User: The target is an acyl carrier protein from Salinibacterium sp., and the binder is a nanobody. How does the starting design sit?

Target: MEQSEFIRLIAEILEVDADTVTAESLLDDLDWDSMSNLSFIAELDDTFGITVTSDELANASTVADLFALTTRGGA

Starting design: QVQLQESGGGLVQAGGSLRLSCAASGQTSGFVFIGWFRQAPGKEREFVALITWRSGSTYYADSVQGRFTISRDNAETTVYLQMNSLKPEDTAVYYCAARVRIYSGGGRLTDYWGQGTQVTVSS

Modelled complex:
Amino acid sequence: MEQSEFIRLIAEILEVDADTVTAESLLDDLDWDSMSNLSFIAELDDTFGITVTSDELANASTVADLFALTTRGGA
Amino acid sequence: QVQLQESGGGLVQAGGSLRLSCAASGQTSGFVFIGWFRQAPGKEREFVALITWRSGSTYYADSVQGRFTISRDNAETTVYLQMNSLKPEDTAVYYCAARVRIYSGGGRLTDYWGQGTQVTVSS
């Protein structure tokens, strides 16, 4: 998955304009909450076959941190 | 559009079991997940369980892990919550909720909620 495609997914989950989201955006600044986590889990599982853990999500601080999970989930 | 209808709530003694059903009607595709939430009096609504639509993977809140099982009917858009070993603390209104991609709305994600079903667990 391309990073720009991932950023659009994040913006879709948050229901914000993709122009307001960058790889460097802090999740705390985006109002990323537990519903955001659930949507992210479901989309990764259904779209990419990637299972993420609560620990992996808890350790993510930025959009780039979330993106990294899409490239390492199968390892 | 999607409509969600919960059923199966009621009064049960502690240690007992209940099975909730959520029937989805209207649009039958585009689901991201269907899940269950609950709200006890004076508390915030909390996540209970969800099932992802395409793969059928299940996720649970820590407070219900090992006691509740979410499942889906393969033939219908009906989701079940099997609640075992019920405790008075499980007393709440249980809501079915779904996140759905609405194709006639340009592919927007929209959340739908049922009206809720009361579960009361007596000691």

Reply: It lies against a largely helical, acidic surface. The binder's Phe33, Phe37, Phe47 and Leu50 cover a patch around target Met35, Leu38 and Ala42. CDR2 hydrogen-bonds to target Asp45 and Asp46, while in CDR3, Arg99 bonds to target Ser39 and Arg101 forms a salt bridge with target Glu12. Numbering is sequential along each chain, not an antibody scheme. All structures and binding outcomes here are computed, not measured.

User: Should I expect changing the binder's Arg101 to Asp to leave binding intact?

Reply: Yes, it is predicted to stay intact. The salt bridge to target Glu12 disappears and Asp finds no steady partner, while binder Trp113 gains contact with target Met35. The bridge seems dispensable here.

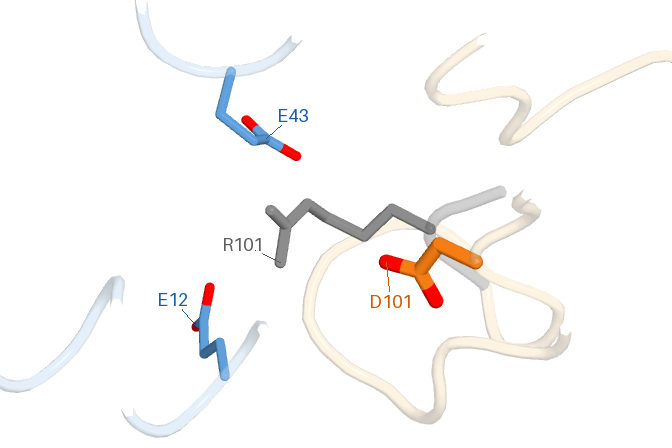
Arg101 to Asp near target Glu12 and Glu43, with the old side chain gray, the new one orange and target residues blue. Here and below, any dashes link polar atoms that lie close in one sampled model; only those that persist from model to model count as bonds in the text.

User: How does Tyr59 to Arg, in CDR2, affect the favorability of binding?

Reply: It is unaffected in the prediction. Both side chains rest against target Ile41, and Arg trades the hydrogen bond to target Asp45 for one to the backbone of target Val52, plausibly an even exchange.

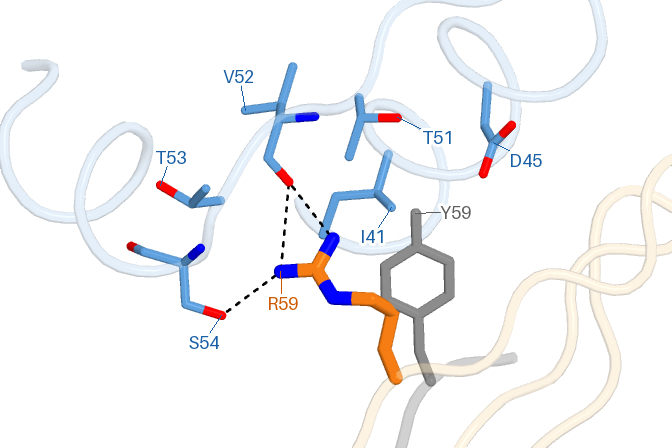
Tyr59 to Arg, with target Ile41, Asp45 and Val52.

User: Is Trp53 to Tyr, also in CDR2, an improvement?

Reply: No, it is predicted to be on par. Trp's backbone bonds to target Asp46, whereas Tyr only grazes that residue. Binder Trp113 again picks up target Met35.

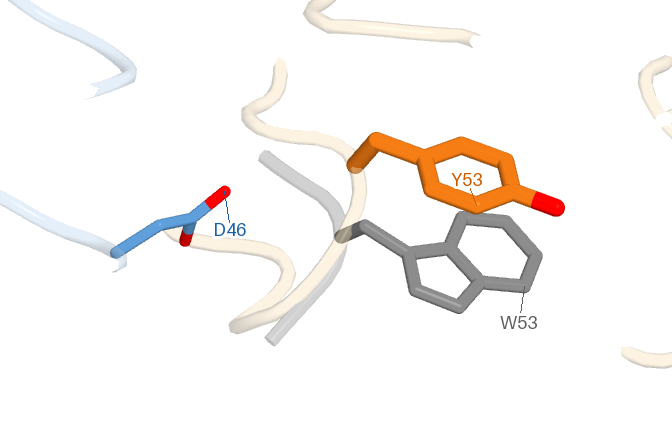
Trp53 to Tyr beside target Asp46.

User: And Trp53 to Arg: better, worse or equivalent?

Reply: Equivalent, as modelled. The backbone bond to target Asp46 survives. With Trp, Tyr and Arg faring alike, this side chain probably matters little.

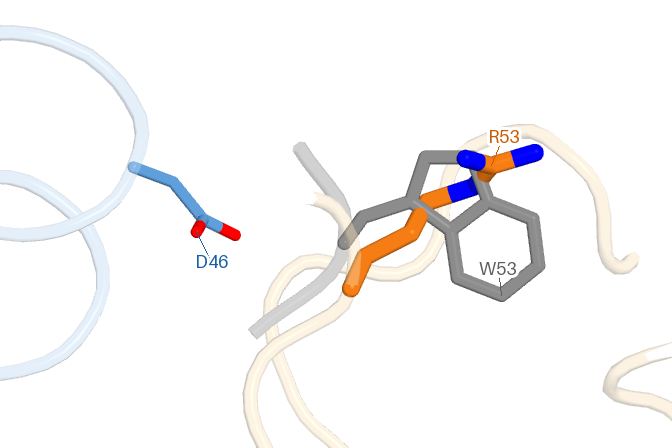
Trp53 to Arg beside target Asp46.

User: Is binding lower or higher after Leu50 to Gly, in CDR2?

Reply: Predicted binding is essentially the same. Gly gives up most of the contact with target Leu38, and binder Thr52 and Tyr59 lose hydrogen bonds. New contacts may compensate: binder Phe37, Ala97 and Arg99 reach target Ser34, Met35 and Ile13, respectively. The starting design remains the best design so far.

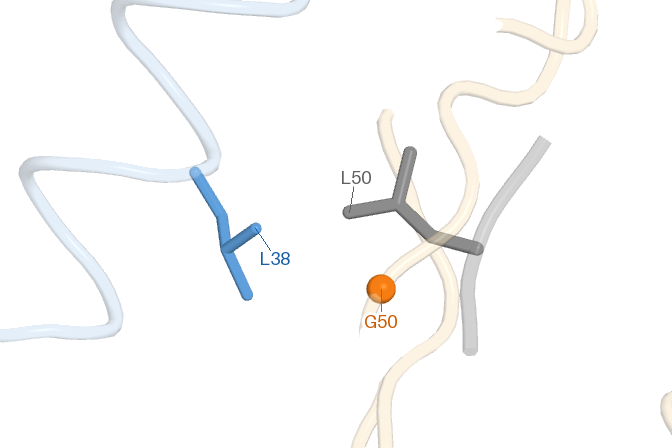
Leu50 to Gly beside target Leu38.

User: Should I expect Arg99 to Asn, in CDR3, to alter binding?

Reply: Yes, the prediction is far better, and this becomes the best design so far. Both residues hydrogen-bond to target Ser39, so the difference appears elsewhere. Binder Val32 meets target Ala42, binder Thr52 meets target Asp45, and binder Leu109 forms a backbone-to-backbone bond with target Glu12. The shorter Asn may let the surrounding loops settle closer.

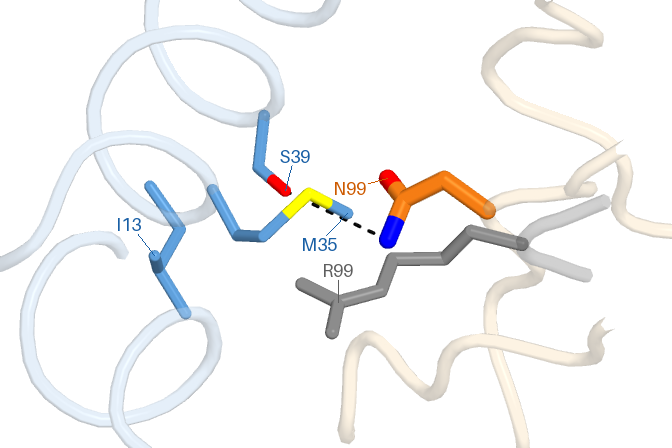
Arg99 to Asn, with target Ile13, Met35 and Ser39.

User: On that design, how does Leu109 to Trp, in CDR3, affect binding?

Reply: Predicted binding is unaffected. Leu bonds to the backbone of target Glu12 and touches target Ile13. Trp loses that bond but spreads across target Leu9, Glu12, Ile13, Ser39 and Glu43, with hydrogen bonds to Glu15 and Ser39. Binder Arg108 also leaves target Glu15. The broader footprint brings no net gain, so Leu stays.

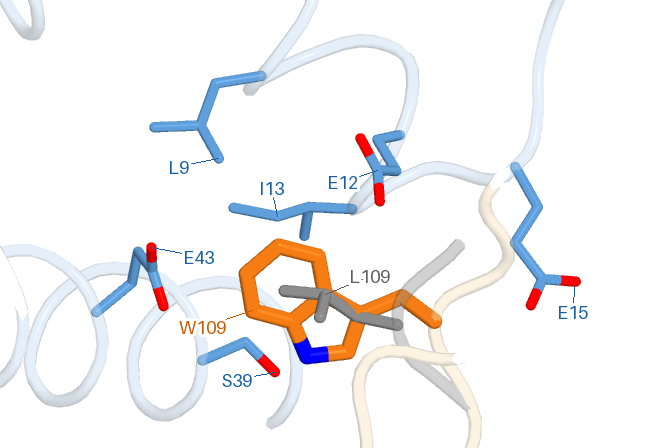
Leu109 to Trp among target Leu9, Glu12, Ile13, Glu15, Ser39 and Glu43.

User: Is Gly107 to Ser, in the same loop, an improvement?

Reply: Yes, a predicted improvement, and it is carried forward. Gly hardly reaches target Glu12, while Ser sits against it and forms a hydrogen bond. A small hydroxyl suits a carboxylate, and replacing Gly may also steady the loop.

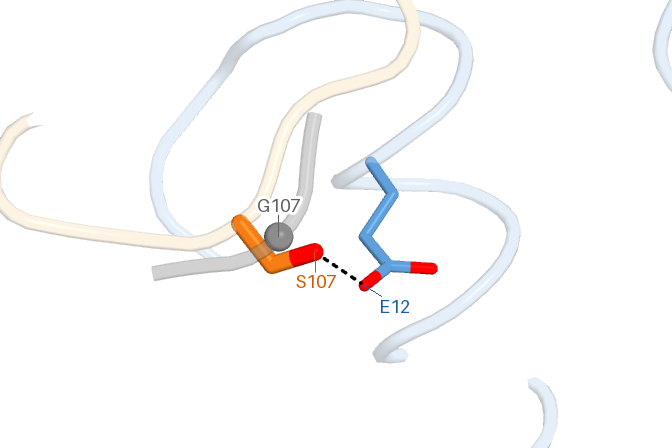
Gly107 to Ser beside target Glu12.

User: Evaluate Asp111 to Tyr, also in CDR3: better, worse or equivalent?

Reply: Better, by prediction, so it joins Asn99 and Ser107 in the best design so far. Asp only brushes target Met35. Tyr lies against it and hydrogen-bonds to its backbone and to target Ser39. A ring suits methionine's greasy side chain, and shedding a negative charge may help on an acidic target. The gain comes despite binder Ser55 losing a bond to target Asp46 and binder Leu109 losing some contact with target Glu12.

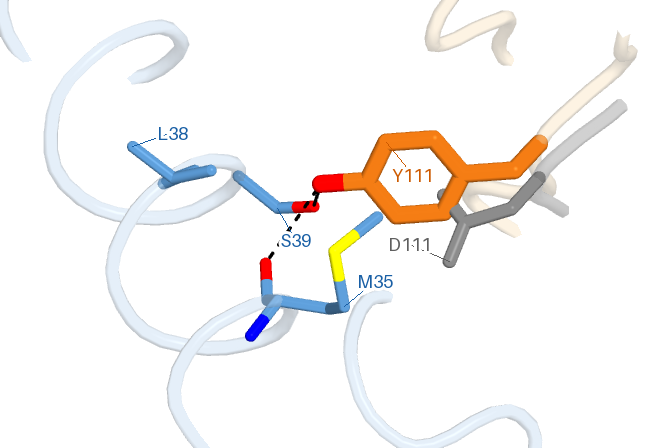
Asp111 to Tyr, with target Met35, Leu38 and Ser39.

User: Is binding lower or higher after Arg54 to Ile, in CDR2?

Reply: Neither, as computed. By now Arg54 has a salt bridge to target Asp46 and a hydrogen bond to target Thr47. Ile loses both but keeps the backbone bond and close contact with Asp46. The contacts that binder Ser55 and Leu109 lost last round return, perhaps compensating.

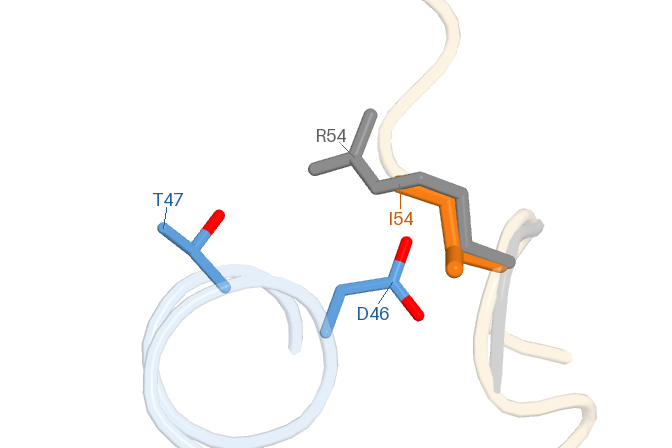
Arg54 to Ile beside target Asp46 and Thr47.

User: Should I expect Arg108 to Tyr, in CDR3, to leave binding intact?

Reply: Yes, in the prediction. Either residue leans on target Glu15, so the positive charge seems unnecessary.

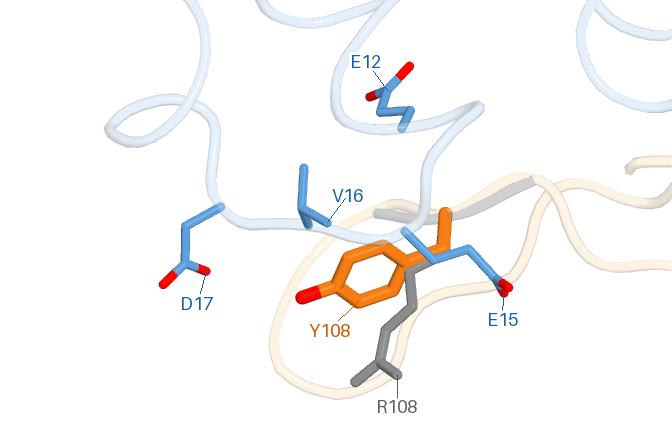
Arg108 to Tyr near target Glu12, Glu15, Val16 and Asp17.

User: How does Val32 to Tyr, in CDR1, affect the favorability of binding?

Reply: It drops sharply in the prediction, so Val stays. Val nestles against target Ala42 and Glu43. Tyr hydrogen-bonds to Glu43 but leaves Ala42. Although binder Ser55 regains its bond to target Asp46, binder Thr52 loses contact with that residue, and binder Thr110 loses its bond to target Glu15. The ring is probably too bulky, disturbing both neighboring loops.

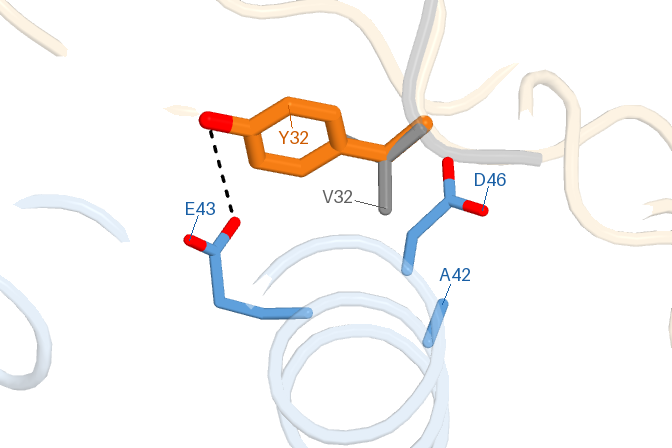
Val32 to Tyr, with target Ala42, Glu43 and Asp46.

User: Is Ser55 to Arg, in CDR2, an improvement?

Reply: No, it is modelled as on par. Ser already hydrogen-bonds to target Asp45. Arg forms a salt bridge there, bonds to its backbone and keeps the backbone bond to target Asp46. Binder Thr52 gains a bond to Asp46 as binder Trp53 loses one, so the network seems merely rearranged.

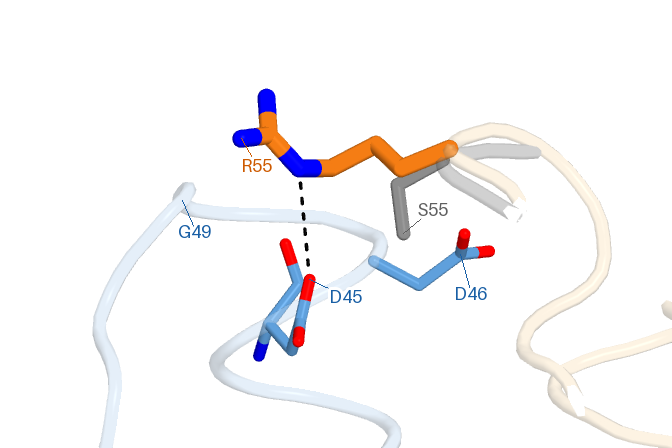
Ser55 to Arg, with target Asp45, Asp46 and Gly49.

User: Phe31 to Ile, in CDR1: better, worse or equivalent?

Reply: Equivalent, as predicted by the model. Both residues make only glancing contact with target Asp46, so little seems at stake.

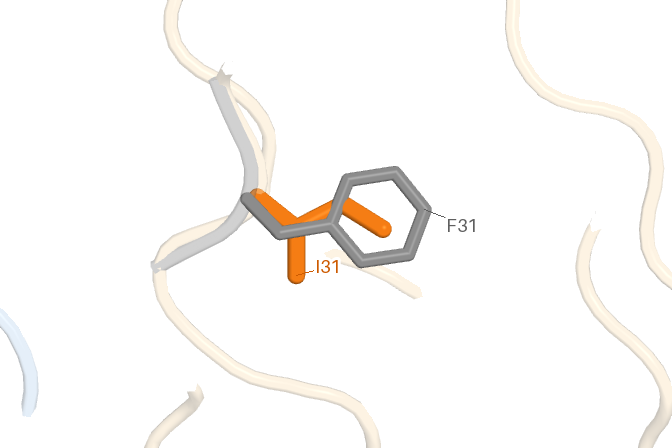
Phe31 to Ile, with no target residue near enough to be drawn.

User: Is binding lower or higher after Leu109 to Met?

Reply: Predicted binding is about the same. Met keeps the backbone bond to target Glu12 and the contact with Ile13, and also lies against target Glu12 and Ser39. In CDR2, Trp53 loses its bond, and Arg54 its salt bridge and its bond to target Thr47. Position 109 appears to accept varied hydrophobic side chains.

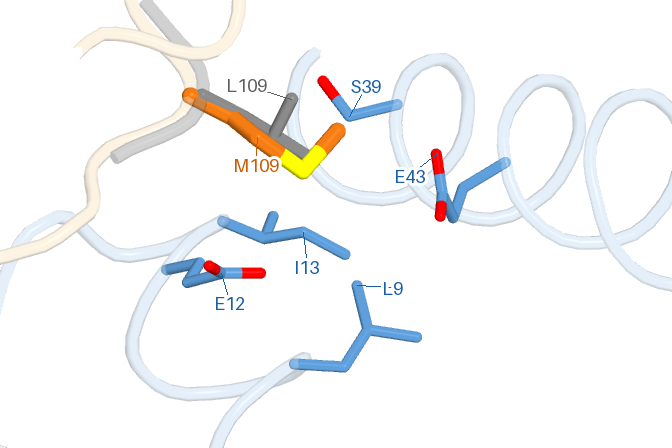
Leu109 to Met among target Leu9, Glu12, Ile13, Ser39 and Glu43.

User: Should I expect Arg54 to Met to alter binding?

Reply: No, it is predicted to stay intact. Like Ile, Met holds target Asp46 through a backbone bond and close contact, loses the salt bridge and the link to target Thr47, and binder Ser55 regains its bond to Asp46. Again the charge looks optional.

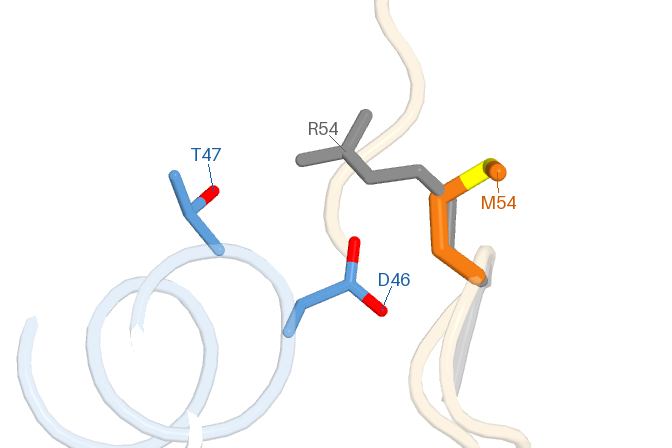
Arg54 to Met beside target Asp46 and Thr47.

User: Which design is best overall?

Reply: The one carrying Arg99 to Asn, Gly107 to Ser and Asp111 to Tyr, all in CDR3. It is predicted to bind far better than the start, with a confidently modelled interface.

Final design: QVQLQESGGGLVQAGGSLRLSCAASGQTSGFVFIGWFRQAPGKEREFVALITWRSGSTYYADSVQGRFTISRDNAETTVYLQMNSLKPEDTAVYYCAANVRIYSGGSRLTYYWGQGTQVTVSS

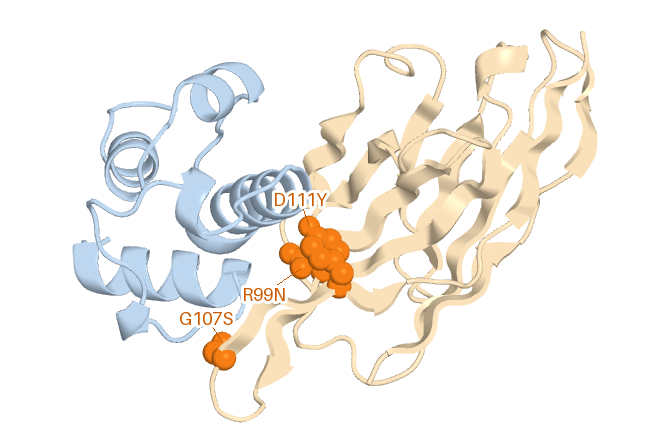
The whole final complex, with the target pale blue, the binder pale orange and the side chains that differ from the start as orange spheres.

User: What does this target want from a binder?

Reply: The predictions favor a close fit with neutral hydrogen-bonding groups: a compact Asn at binder position 99 for target Ser39, a small hydroxyl at 107 for target Glu12, and Tyr at 111 for target Met35 and Ser39. They also favor the small hydrophobic Val at 32 against target Ala42, and accept Leu, Met or Trp at 109 over target Ile13.

The binder's Phe33, Phe37, Phe47 and Trp113 cover the patch around target Met35 and Leu38, though no round tests them. CDR2 holds target Asp45 and Asp46 through backbone and hydroxyl groups, and tolerates varied side chains at 53, 54, 55 and 59.

Avoid a bulky ring at 32, and avoid a long Arg at 99 or Asp at 111. Do not count on positive charge simply because the target is acidic: adding a salt bridge at 55, or removing one at 54 or 101, leaves predicted binding about the same.